Scientist: How does the starting nanobody sit on its target, a C2 domain-containing protein from rosids?

The target sequence, possibly a single domain: MRQPFGQLKVTVVQGKRLVIRDFKSSDPYVVLKLGTQMAKTKVINSCLNPVWNEEHSLSLTEPVGVLSLEVFDKDRFKADDKMGKAYLNLQPIISAARLRHLVHVSSGETPLRKIIPDSENCLARESSIICINGEVVQNVWLRLCEVESGEIELKIKIVDAPSR

The starting nanobody: EVQLLESGGGEVQPGGSLRLSCAASGFTIGGFQMHWYRQAPGKQREWVSTIGSKGGTSRASSVKGRFTISRDNAKNTLYLQMSSLRAEDTAVYYCAKFEGYYGEYESSDYWGQGTLVTVKP

Modelled complex:
Amino acid sequence: MRQPFGQLKVTVVQGKRLVIRDFKSSDPYVVLKLGTQMAKTKVINSCLNPVWNEEHSLSLTEPVGVLSLEVFDKDRFKADDKMGKAYLNLQPIISAARLRHLVHVSSGETPLRKIIPDSENCLARESSIICINGEVVQNVWLRLCEVESGEIELKIKIVDAPSR
Amino acid sequence: EVQLLESGGGEVQPGGSLRLSCAASGFTIGGFQMHWYRQAPGKQREWVSTIGSKGGTSRASSVKGRFTISRDNAKNTLYLQMSSLRAEDTAVYYCAKFEGYYGEYESSDYWGQGTLVTVKP
Repeated sequence: MRQPFGQLKVTVVQGKRLVIRDFKSSDPYVVLKLGTQMAKTKVINSCLNPVWNEEHSLSLTEPVGVLSLEVFDKDRFKADDKMGKAYLNLQPIISAARLRHLVHVSSGETPLRKIIPDSENCLARESSIICINGEVVQNVWLRLCEVESGEIELKIKIVDAPSR
Repeated sequence: EVQLLESGGGEVQPGGSLRLSCAASGFTIGGFQMHWYRQAPGKQREWVSTIGSKGGTSRASSVKGRFTISRDNAKNTLYLQMSSLRAEDTAVYYCAKFEGYYGEYESSDYWGQGTLVTVKP
């Protein structure tokens, strides 16, 4: 049995330009997955640019996988249609979090690492991993795959394993 | 039990056309989002096209204007009409049905066995 070494705090901030699945709109919600763990946002009715601002916690255990997310169109009478998916490699923020003990933060932001969009990731935009007041955080925009459009903004941070 | 059986693959010259079929059993396809995927030798399986539970369609940019997804609810059959075929379209084509909820039916993603499409060089 592996012990968690920390918590991943994921804020599902918003979506932009989500695809239409129900006539002229959709009722989107997001499902996050890390290993066997799952978290769902609330549904935002009739909105292609939803704002959730929901924080969810996922335990970090070795080996660390990738954070997966998928967007669904809620339907009361049929199965929920998929609206695209994305993933985020967590190694960069975990590596940065392990090194934060070497960063003596007075005030403001201390950049630790920068990740740029490429063919191997789902980043829609440049994303920096920064240390703010001792917290290692990363804001990301992820491009949804297997759909014609859509992006999801996440804010993530690493919290060390709880003390006793 | 959900079963998906693809047919209609074969060899074709560049610029040619084929229609793939996917016969579904164990559920009514008209109520679900249905998909076509493909896997070329040595490559990862990639998304081709989707038809939504309400009939809306979408497709990968690589096949836009050449491939059309459709279904016949009376025959419980999904189709992929392919035209202007090119060598890079050579792949095994798979029909798929995925769960409406993530995690709730994880072991219930359903794939057909695939049908081979070969576009001669």

Colleague: All structures and binding effects here are computed, not measured. With each chain numbered sequentially, binder Gln33 in CDR1 rests on target Asp81 and Lys82. In CDR2, Ser53 hydrogen-bonds to target Asp81, while Lys54 and Arg59 form salt bridges with target Asp75 and Glu148. Framework Tyr37 and Trp47 lie against target Glu146.

Scientist: What happens on changing the binder's lysine 54 to tryptophan?

Colleague: Predicted binding is reduced. Lysine lies against target Asp22 and pairs with Asp75, whereas the mutant cannot be placed reliably. A bulky, neutral ring probably suits this acidic patch less well.

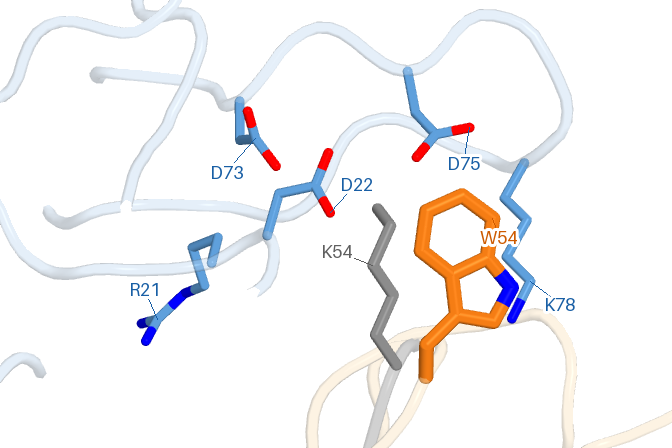
Lysine 54 to tryptophan is overlaid on the starting pose near target Asp22 and Asp75, with the old side chain gray, the new one orange and target residues blue. Dashes in these pictures mark polar contacts in a single prediction; a bond that most other predictions lack is treated as absent in the text.

Scientist: And serine 58 to glycine, also in CDR2?

Colleague: That reduces predicted binding. Serine touches target Glu148, and without it the pose is uncertain. Glycine may both remove the contact and loosen the backbone.

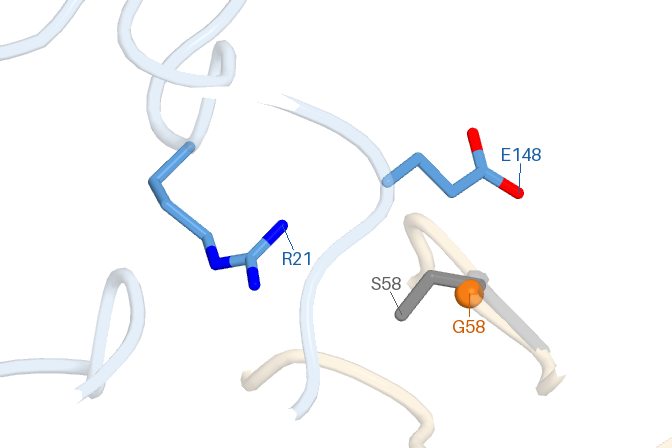
Serine 58 to glycine is overlaid on the starting pose beside target Arg21 and Glu148.

Scientist: What about tyrosine 101 to glycine, in CDR3?

Colleague: Predicted binding is essentially unchanged, so the starting design remains the current lead. Tyrosine only grazes target Tyr29, Lys40, Phe72 and Asp80, suggesting there is little to lose. Glycine still brushes the two aromatics, and binder Tyr102 picks up target Lys40.

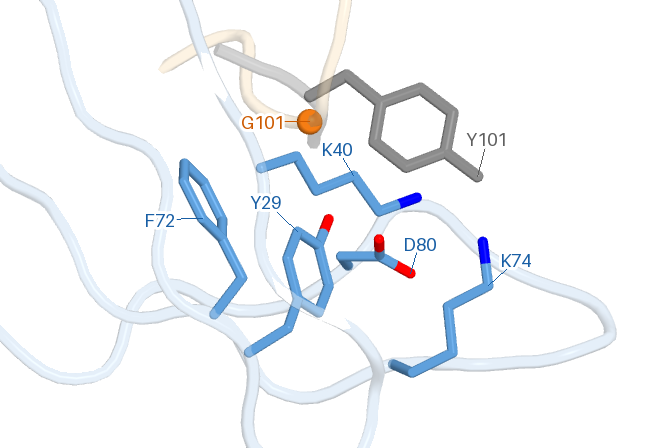
Tyrosine 101 to glycine appears with target Tyr29, Lys40, Phe72 and Asp80.

Scientist: How does glycine 52 to phenylalanine fare, in CDR2?

Colleague: Predicted binding is greatly improved, and this mutant becomes the current lead. Glycine scarcely reaches target Asp81, but the ring lies against Val19, Arg21 and Asp81, plausibly filling a gap. The pose shifts too. Binder Lys64 gains a salt bridge with target Glu148, and binder Ser58 trades packing there for a hydrogen bond to its backbone. Meanwhile, binder Ser53 loses a hydrogen bond to target Lys78, and binder Lys54 gives up its bridge and approaches the target's like-charged Arg21.

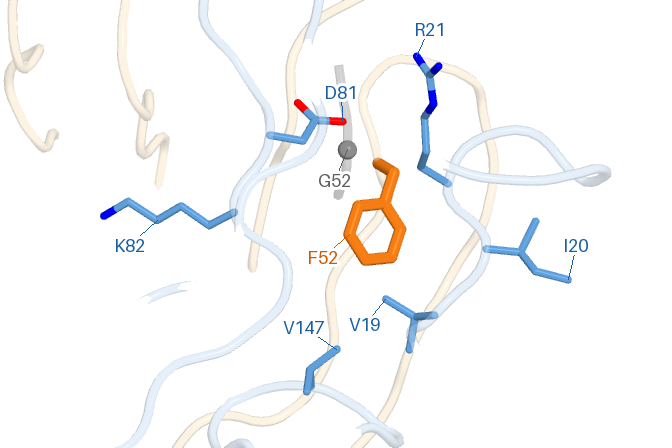
Glycine 52 to phenylalanine appears with target Val19, Arg21 and Asp81.

Scientist: What of phenylalanine 52 to isoleucine?

Colleague: It sharply reduces predicted binding. The ring's contacts give way to an uncertain pose. Hydrophobicity alone seems insufficient, perhaps because a side chain branching near the backbone fits poorly.

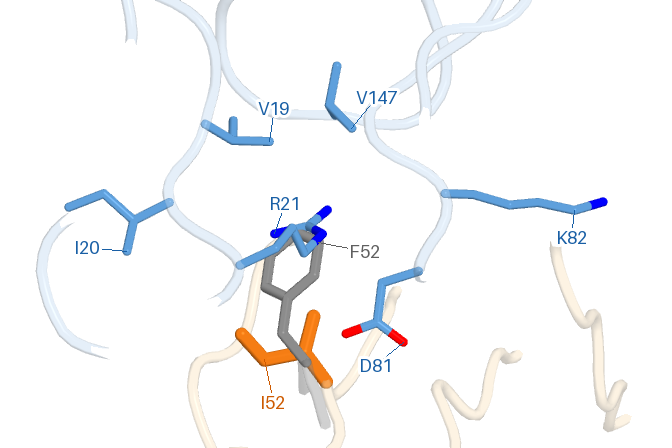
Phenylalanine 52 to isoleucine is shown beside target Val19, Arg21 and Asp81.

Scientist: And glycine 103 to glutamate, in CDR3?

Colleague: Predicted binding stays about level, and glycine is kept. It skims target Lys40, while glutamate skims Lys33 and Met38, so the position looks peripheral. Binder Glu106 loses its salt bridge to target Lys33 at no evident cost.

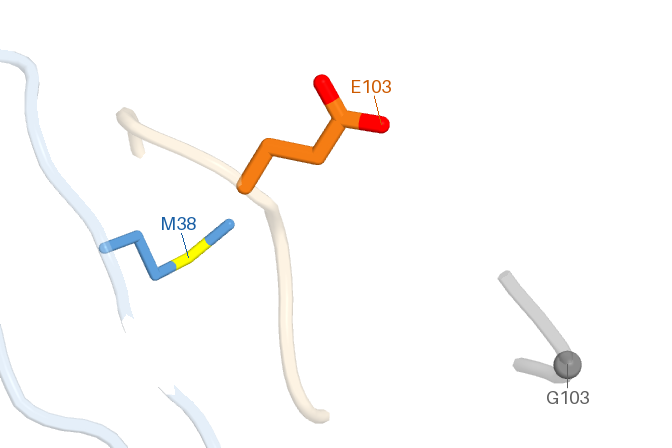
Glycine 103 to glutamate is shown near target Met38, with the old binder overlaid on the new pose.

Scientist: What does glutamine 33 to phenylalanine do in CDR1?

Colleague: Predicted binding is greatly reduced. Glutamine fits against target Asp81 and Lys82 and hydrogen-bonds to the latter's backbone. Phenylalanine cannot make that bond, which may explain why the mutant has no dependable placement.

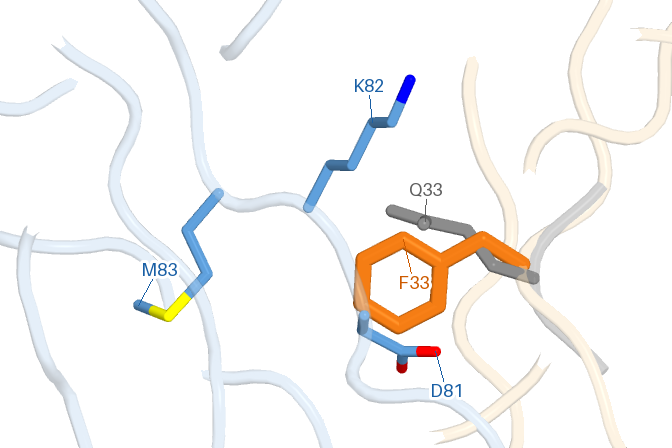
Glutamine 33 to phenylalanine is overlaid on the lead's pose beside target Asp81, Lys82 and Met83.

Scientist: How about glycine 55 to tyrosine, in CDR2?

Colleague: The result is a large reduction in predicted binding. Glycine lightly touches target Arg21 and Phe23, and with tyrosine the pose is unresolved. The loop may lack room for a ring, or need glycine's backbone freedom.

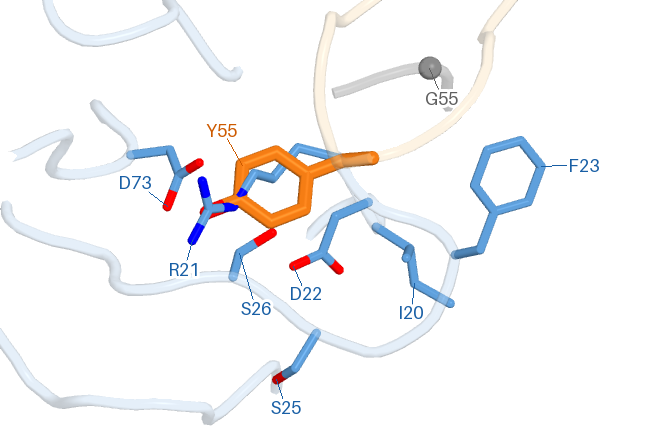
Glycine 55 to tyrosine is overlaid on the lead's pose near target Arg21, Asp22 and Phe23.

Scientist: And phenylalanine 52 to threonine?

Colleague: Predicted binding is steeply reduced, and no trustworthy pose emerges. Threonine is small and branched like isoleucine, and probably cannot span target Val19, Arg21 and Asp81 as the ring does.

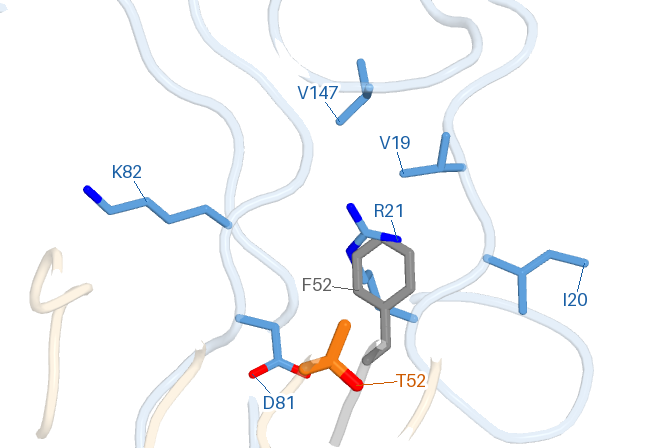
Phenylalanine 52 to threonine appears with target Val19, Arg21 and Asp81.

Scientist: What follows from glycine 56 to aspartate, in CDR2?

Colleague: This replacement strongly reduces predicted binding. Glycine's backbone hydrogen-bonds to that of target Arg21, while the mutant's placement is unclear. Despite a charge complementary to arginine, aspartate may obstruct that close approach.

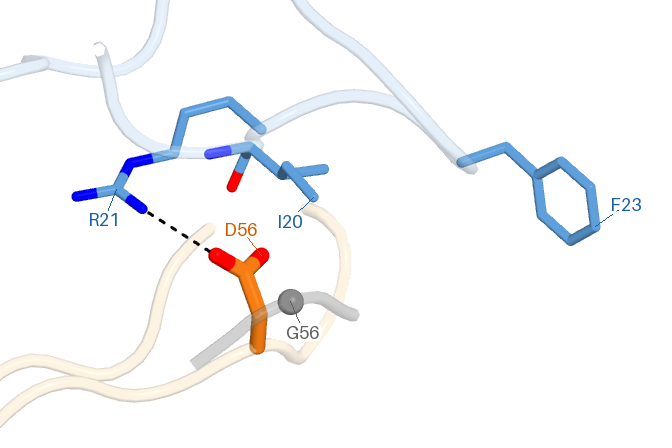
Glycine 56 to aspartate is shown with target Ile20, Arg21 and Phe23.

Scientist: What about tyrosine 101 to phenylalanine?

Colleague: Predicted binding hardly changes, so tyrosine stays. In the current lead it rests on target Val31, Met38, Lys40 and Phe72, hydrogen-bonds to Lys33 and pairs backbones with Asp80. Phenylalanine merely grazes target Tyr29 and Asp80. The contacts don't explain why losing so much costs so little.

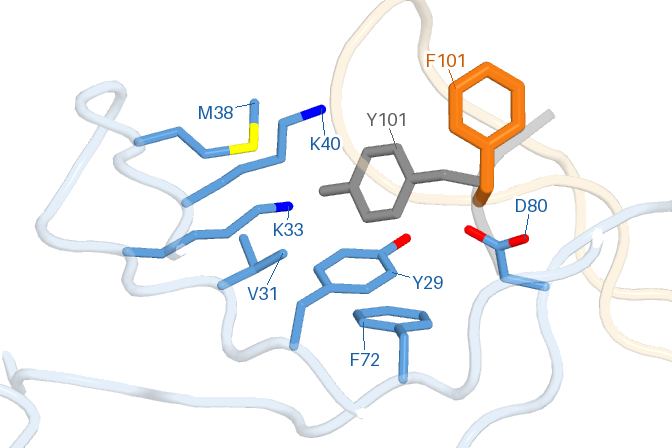
Tyrosine 101 to phenylalanine appears among target Tyr29, Val31, Lys33, Phe72 and Asp80.

Scientist: And phenylalanine 52 to glutamine?

Colleague: Here predicted binding is reduced. Glutamine leaves target Val19 and Arg21 and only brushes Asp81 and Lys82. At target Glu148, binder Lys64 loses its bridge and binder Ser58 returns from hydrogen bonding to packing. A flexible chain may fit more easily than isoleucine or threonine without supplying the ring's surface.

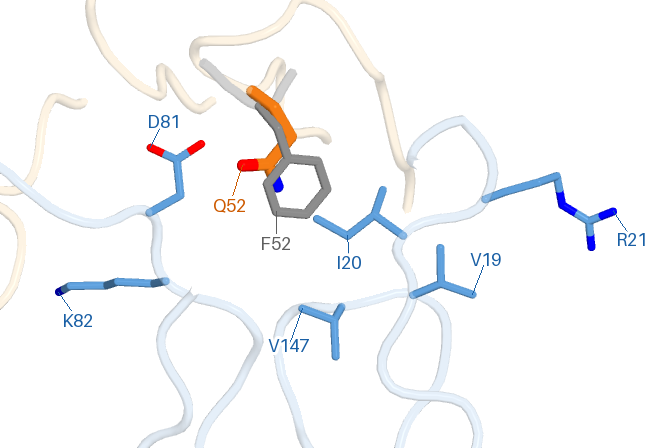
Phenylalanine 52 to glutamine is shown near target Val19, Arg21, Asp81 and Lys82.

Scientist: How does arginine 59 to glycine fare, in CDR2?

Colleague: It reduces predicted binding. The salt bridge with target Glu148 dwindles to a faint contact. Binder Ser58 gains a hydrogen bond to that glutamate, apparently too little to replace the charge pair.

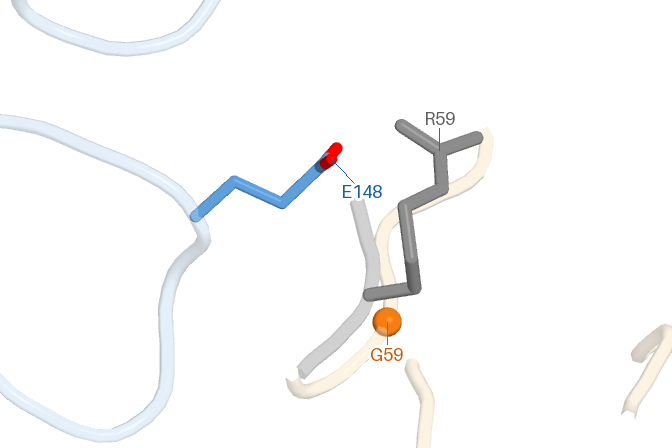
Arginine 59 to glycine appears beside target Glu148.

Scientist: And aspartate 109 to isoleucine, in CDR3?

Colleague: Predicted binding is improved, making this mutant the current lead. Aspartate forms a salt bridge with target Lys82, which isoleucine hardly reaches, so the benefit is probably indirect. Binder Lys54 regains its bridge to target Asp75, binder Phe98 settles against target Asp81, and binder Tyr101 exchanges target Met38 for Tyr29. These changes seem to outweigh losing both aspartate's bridge and that between binder Glu106 and target Lys33.

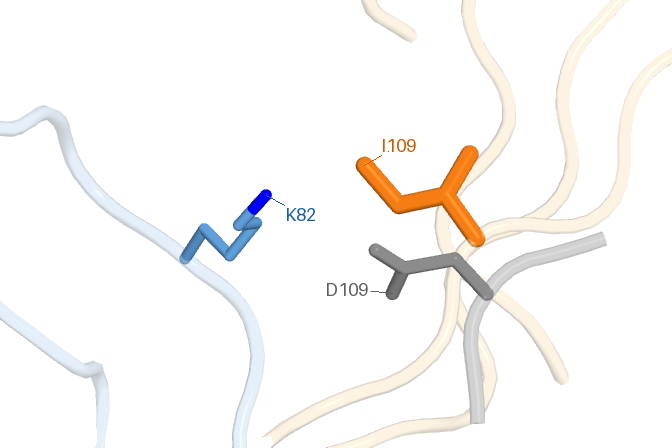
Aspartate 109 to isoleucine appears beside target Lys82.

Scientist: What does phenylalanine 52 to tyrosine do?

Colleague: Predicted binding is reduced. Both rings contact target Val19, Arg21 and Asp81, so the local contacts give no explanation. Elsewhere, binder Phe98 moves from target Asp81 to Phe72, and binder Tyr105 loses a hydrogen bond to target Lys33, among other gains and losses. Accommodating the hydroxyl may disturb CDR3's fit.

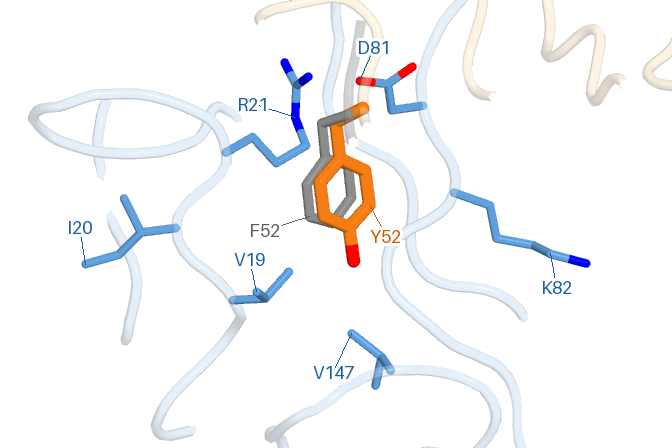
Phenylalanine 52 to tyrosine is shown with target Val19, Arg21 and Asp81.

Scientist: Which design ranks highest overall?

Colleague: The one combining glycine 52 to phenylalanine with aspartate 109 to isoleucine. Its predicted binding is greatly improved over the start, with moderate confidence in the modelled interface.

Its sequence: EVQLLESGGGEVQPGGSLRLSCAASGFTIGGFQMHWYRQAPGKQREWVSTIFSKGGTSRASSVKGRFTISRDNAKNTLYLQMSSLRAEDTAVYYCAKFEGYYGEYESSIYWGQGTLVTVKP

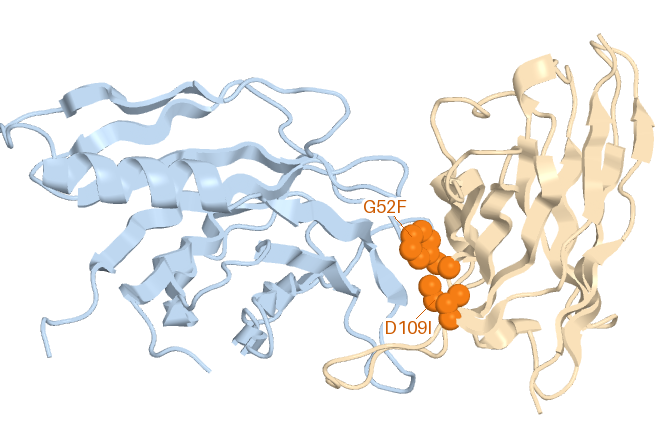
The final complex has the target in pale blue and the binder in pale orange, with binder Phe52 and Ile109 as orange spheres.

Scientist: So what does this target want from a binder?

Colleague: The predictions favor phenylalanine at binder position 52, against target Val19, Arg21 and Asp81. Tyrosine and glutamine fall short there, and glycine, isoleucine and threonine fall far short. They also favor positive Lys54 and Arg59 facing target Asp75 and Glu148, polar Gln33 and Ser58 bonding to the target backbone, and glycines at 55 and 56 beside target Arg21.

In CDR3, isoleucine is preferred to aspartate at 109, while 101 and 103 tolerate the replacements tried. The predictions argue against large rings at 33, 54 or 55, aspartate at 56, and stripping the side chain from 58 or 59.